Design review of a nanobody against the CTCK domain of rat CCN family member 4

The target is the cysteine-rich CTCK domain of CCN family member 4 from Rattus norvegicus.

Target sequence: CLAVYQPEEATNFTLAGCVSTRTYRPKYCGVCTDNRCCIPYKSKTISVDFQCPEGPGFSRQVLWINACFCNLSCR

Starting nanobody (VHH): EVQLLESGGGEVQPGGSLRLSCAASGFTFSSYDMSWYRQAPGKQREWVSTIFSDGSTMYAESVKGRFTISRDNAKNTLYLQMSSLRAEDTAVYYCAKEPDLLRYRRPELTIYWGQGTLVTVKP

Backbone model:
Amino acid sequence: CLAVYQPEEATNFTLAGCVSTRTYRPKYCGVCTDNRCCIPYKSKTISVDFQCPEGPGFSRQVLWINACFCNLSCR
Amino acid sequence: EVQLLESGGGEVQPGGSLRLSCAASGFTFSSYDMSWYRQAPGKQREWVSTIFSDGSTMYAESVKGRFTISRDNAKNTLYLQMSSLRAEDTAVYYCAKEPDLLRYRRPELTIYWGQGTLVTVKP
């Protein structure tokens, strides 16, 4: 793929008024130069812990992408 | 595409009750976590409550025991039942669609917001 999007600095995930307890530099799939779709071929789900200002924390699954490739299917 | 339309706001006396509704369209409602936020005059928007796609709920400490968030996935509608209302609850209340953290394409950078509905608690 021509572009893989990733923040330059580690940053927090945010959800439901809460923020992740650690910072991350996640990767996302970009675009192809042809009609194919840029999709993940190496990825996993990680558990991200969130801390909340006025309540107990919680955990959510987040897609963690290691590599993307151009494929005919966008699903 | 994503459309969120709040209703049910109005004036109420302290100790009173109101039920807010949010009609959602343009996305698979049952798959997303949904929230209420509010903005009082001269203050920043603050989180009030969230109902997750699995049905679990969270509340800001200032509203625990007084507000109940719920959803009706068949009607694509989010609710906030407010009771024991106080003057400090006066605000514009916003329905919000939380981001999808399982997305592999560039994520939505902001929460999607409705237009808001005004709740005024008068002495």

The site is a largely nonpolar surface of strands and loops. It includes target Leu15 to Gly17, Tyr28 to Gly30, Cys38 to Pro40, Phe58, and Arg60 to Leu63. The nanobody meets it with CDR2, CDR3 and part of its framework. Numbering is sequential along each chain and follows no antibody scheme. All structures and binding effects here come from computational prediction, not measurement.

Round 1 makes P107W in CDR3, and the result is a better predicted binder. Proline rests against target Tyr28, whereas tryptophan finds no stable partner, and binder Tyr104 loses its backbone hydrogen bond to target Cys29. The contacts do not explain the gain. This design becomes the running best.

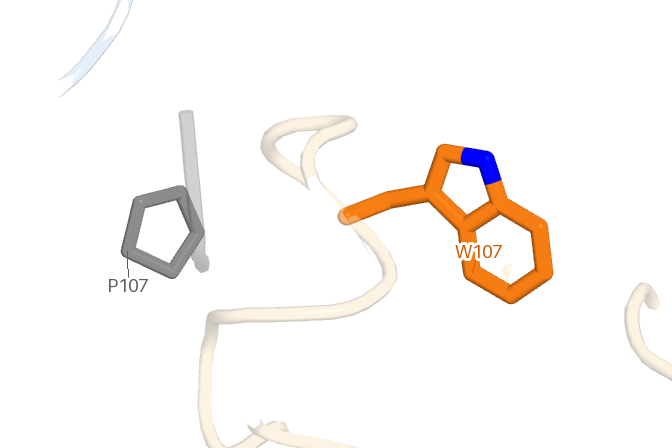
P107W, with the old binder laid onto the new pose, the old side chain gray and the new one orange; target residues, blue in close-ups, are too distant to appear here. Here and below, any dashes link polar atoms that lie close in one sampled model; the text follows the consensus of the predictions, so the two can differ.

Round 2 tries E98M in CDR3, and predicted affinity is lower. Glutamate touches target Ala16 and hydrogen-bonds to its backbone. Methionine is poorly suited to such a bond, which may be the cause, but the mutant cannot be placed reliably on the target.

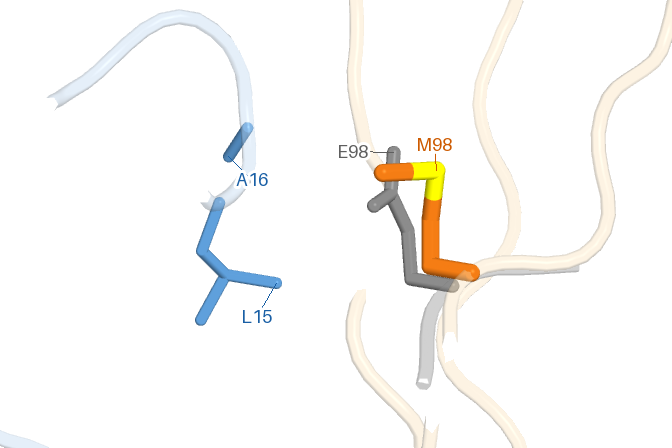
E98M with target Leu15 and Ala16.

In round 3, the CDR3 mutation R105E is predicted to be neutral. Arginine only grazes target Arg75, and glutamate only grazes Cys29 and Cys38. With neither side chain much engaged, charge seems to matter little here, and the running best is unchanged.

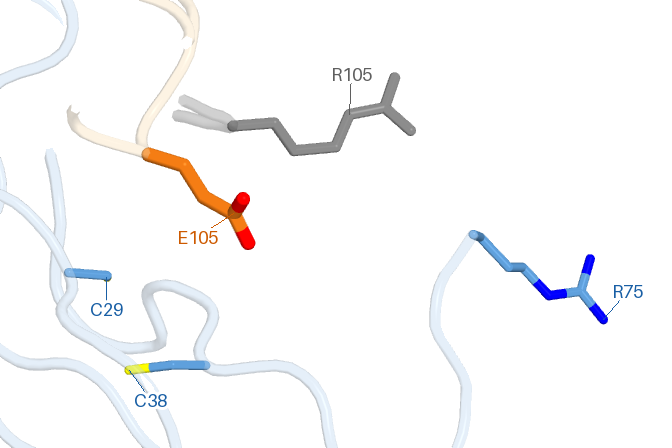
R105E with target Cys29, Cys38 and Arg75.

Round 4 introduces Y104V in CDR3, and the predicted effect is probably negative. Tyrosine lies against target Ile39 and Pro40 and hydrogen-bonds to the backbone of Arg75. Valine, shorter and without a hydroxyl, gives these up and merely brushes target Tyr28, Leu63 and Ile65.

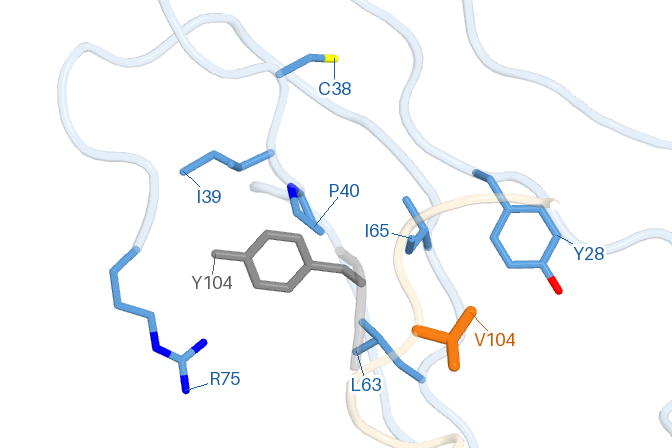
Y104V amid target residues including Ile39, Pro40 and Arg75.

With L101I in round 5, the modelled interaction gets much weaker. This CDR3 leucine contacts target Phe13 and Val62 while its main chain bonds to that of Leu63. The mutant has no dependable binding geometry to inspect, but isoleucine's branch near the backbone may disturb that close fit.

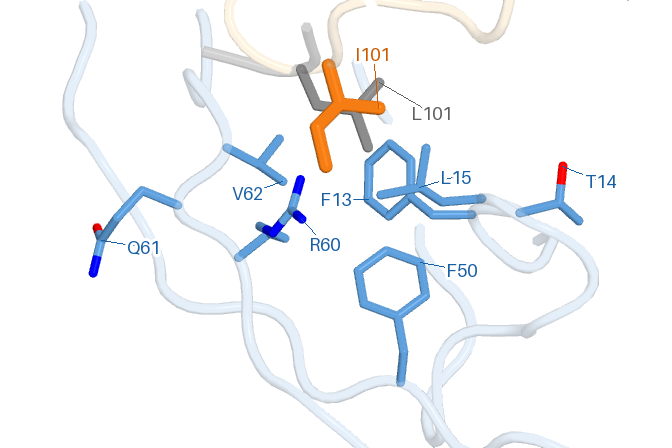
L101I amid target residues including Phe13, Phe50 and Val62.

Round 6 tests P99F, also in CDR3, which is predicted to be deleterious. Proline sits against target Leu15, and with phenylalanine the placement of the binder becomes uncertain. The loop may need proline's rigidity, or it may lack room for a large ring.

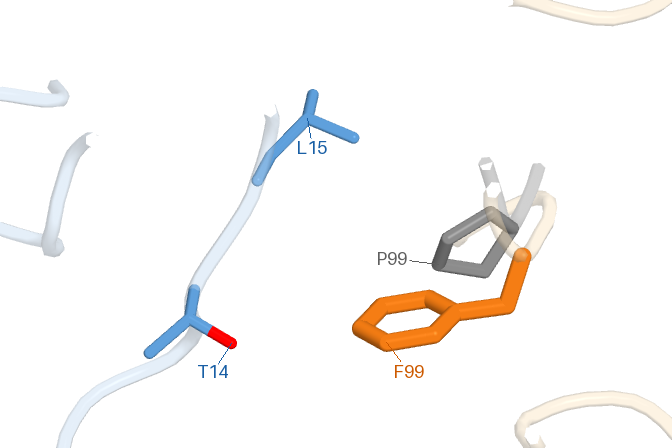
P99F beside target Thr14 and Leu15.

Round 7 brings R105V, and predicted affinity stays about level. A faint contact with target Arg75 gives way to a faint one with Cys29, so a small nonpolar side chain appears to add nothing. The running best still carries only P107W.

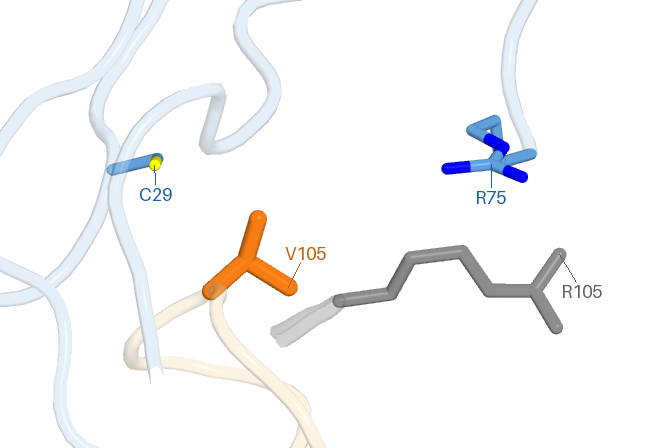
R105V with target Cys29 and Arg75.

In round 8, R105Y makes the modelled interaction stronger. Where arginine skims target Arg75, tyrosine settles against Cys29 and Cys38 and hydrogen-bonds to the Cys38 backbone. Binder Tyr104 also regains its backbone bond to target Cys29, but that happens with the neutral R105E too, so the new tyrosine's own contacts are the likelier cause. The mutation joins the running best.

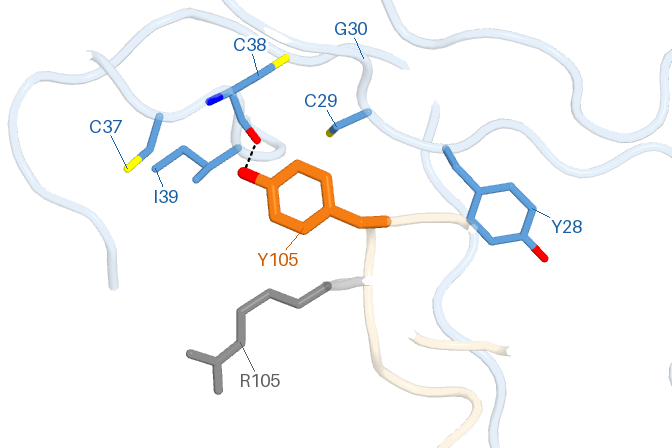
R105Y, with the old binder laid onto the new pose, among target residues including Cys29 and Cys38.

Round 9 makes R103G in CDR3, and predicted affinity is much higher. Arginine has only glancing contact with target Tyr28 and Leu63, and glycine is similarly marginal there and at Ile65. No new contact accounts for the gain. Glycine may let the loop turn with less strain, or remove a bulky, charged group from beside a nonpolar surface. R103G is carried forward with P107W and R105Y.

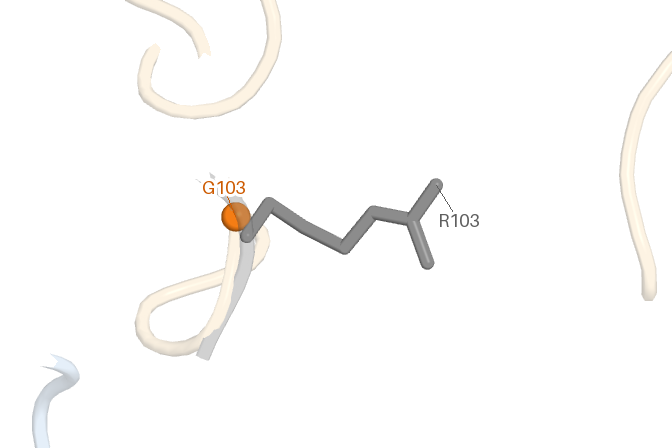
R103G, with no target residue near enough to be drawn.

Round 10 tries Y104I, giving a poorer predicted binder than this new running best. Tyrosine now contacts target Ile39, Pro40 and Leu63, hydrogen-bonds to Arg75, and pairs its backbone with Cys29. Isoleucine keeps only Ile39 and Pro40, and neighbouring binder Tyr105 loses its bond to target Cys38. Nonpolar contact alone appears insufficient.

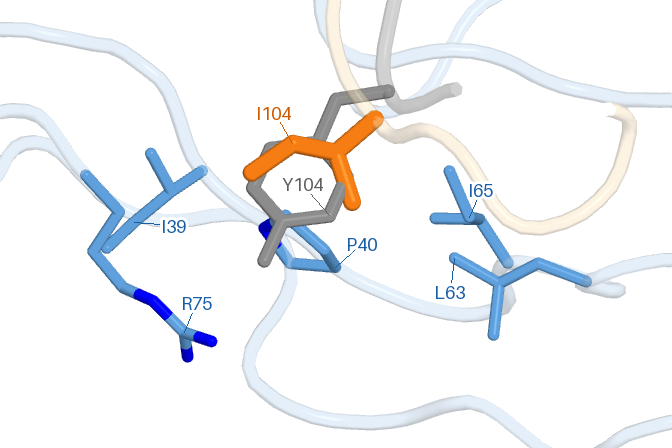
Y104I with target Ile39, Pro40, Leu63, Ile65 and Arg75.

For R106F in round 11, the predicted effect is negligible. This CDR3 arginine lightly touches target Tyr5 and Tyr28, and phenylalanine lies more firmly against both. Meanwhile binder Phe52 loses contact with target Arg60, which may offset the added aromatic contact. The mutation is not kept.

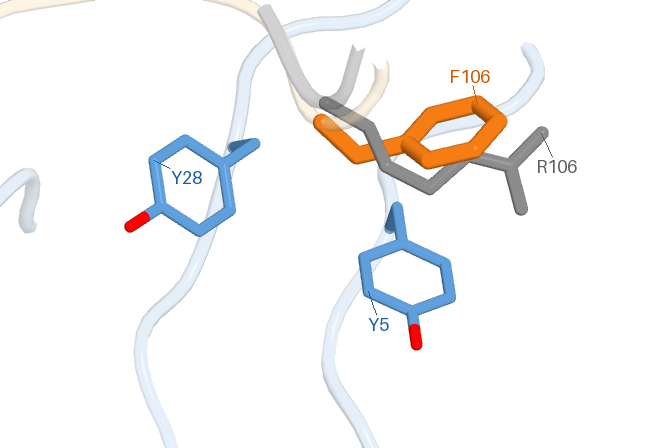
R106F beside target Tyr5 and Tyr28.

Round 12 introduces E98D, and the modelled interaction gets weaker. Aspartate retains the charge and the contact with target Leu15 but loses the hydrogen bond to the Ala16 backbone. Together with E98M, this suggests that the position needs both a carboxylate and the reach of glutamate.

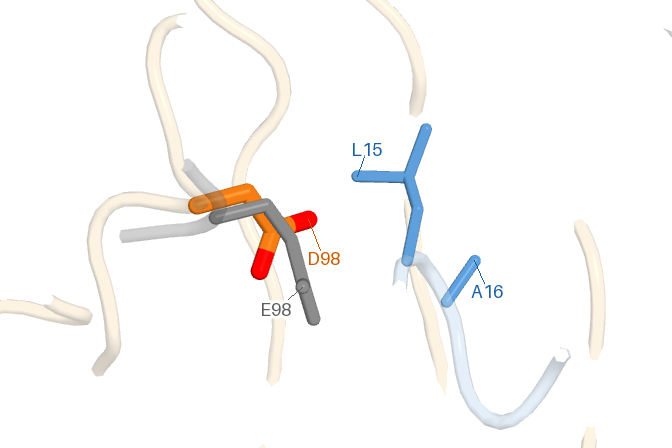
E98D with target Leu15 and Ala16.

In round 13, M58N in CDR2 leaves predicted affinity essentially unchanged. Methionine leans on target Phe58, while asparagine hardly reaches Glu54. Either the lost contact is dispensable or other shifts compensate, such as a new salt bridge from binder Glu108 to target Arg75. Methionine stays.

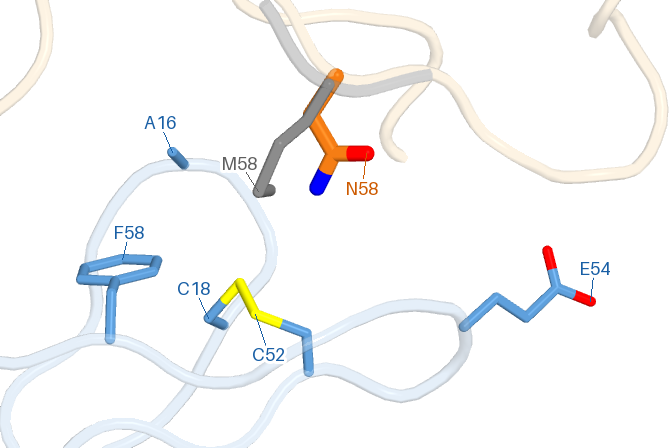
M58N among target residues including Glu54 and Phe58.

Round 14 tests Y105T, and the predicted effect is negative. Threonine only skirts target Tyr28 and Cys29, giving up tyrosine's close fit against Cys29 and Cys38 and its hydrogen bond. Like glutamate and valine earlier, it seems unable to cover the surface that the ring covers.

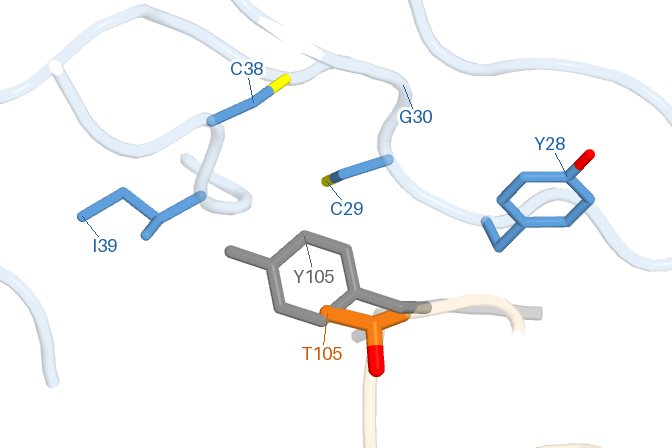
Y105T with target Tyr28, Cys29, Gly30, Cys38 and Ile39.

Y104L, in round 15, is predicted to be strongly deleterious. Of tyrosine's target partners, leucine keeps only Pro40, and the hydrogen bonds to Cys29 and Arg75 disappear. Binder Leu101 also parts from target Phe50, and binder Tyr105 from target Cys29, suggesting that Tyr104 helps seat the wider loop.

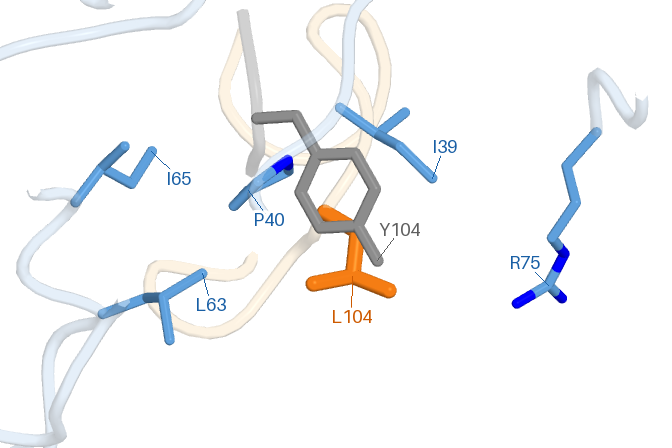
Y104L with target Ile39, Pro40, Leu63, Ile65 and Arg75.

Round 16 makes F52R in CDR2, and predicted affinity is lower. Phenylalanine rests against target Ala16 and Arg60. Arginine loses that fit and brings its positive charge close to Arg60, where repulsion plausibly adds to the cost.

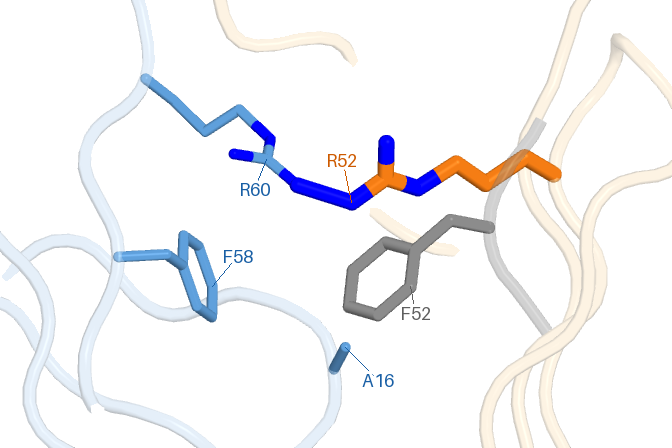
F52R with target Ala16, Phe58 and Arg60.

Round 17 tries F52E, which is probably a poorer predicted binder. Glutamate forms a salt bridge with target Arg60, but the ring's contacts are gone and binder Met58 leaves target Phe58. Since neither charge improves on phenylalanine, nonpolar contact seems to matter more here than charge pairing.

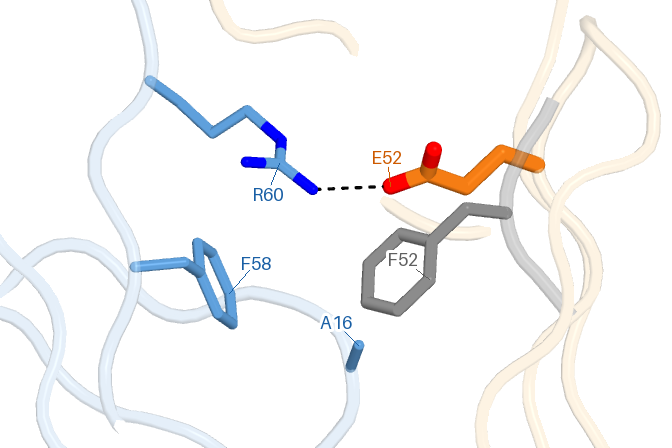
F52E with target Ala16, Phe58 and Arg60.

The best design overall is the one from round 9, carrying P107W, R103G and R105Y. It is a far better predicted binder than the starting nanobody, and its interface is modelled with confidence.

Final sequence: EVQLLESGGGEVQPGGSLRLSCAASGFTFSSYDMSWYRQAPGKQREWVSTIFSDGSTMYAESVKGRFTISRDNAKNTLYLQMSSLRAEDTAVYYCAKEPDLLGYYRWELTIYWGQGTLVTVKP

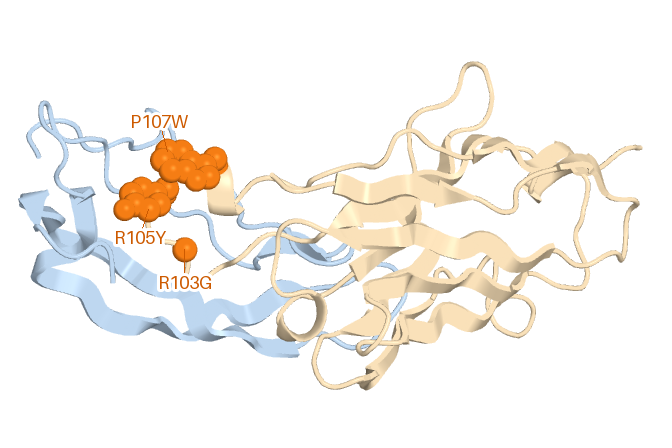
The whole final complex, with the target pale blue, the binder pale orange and the side chains that differ from the start as orange spheres.

Against this target, the predictions favor a CDR3 that combines close nonpolar contact with hydrogen bonds to the target backbone. Binder Glu98 reaches target Ala16, binder Leu101 and Leu102 lie along the target strand around Val62, and binder Tyr104 and Tyr105 cover target Cys29 and Cys38 to Pro40. The predictions also favor binder Pro99, Gly103 and Trp107, possibly for their effect on loop shape. In CDR2 they prefer phenylalanine at position 52, against target Ala16 and Arg60, while binder positions 58 and 106 tolerate the substitutions tried.

In the binder, the predictions argue against a shorter or uncharged side chain at 98, a bulky ring at 99, isoleucine at 101, aliphatic replacements at 104, small residues at 105 and a charge at 52, especially a positive one.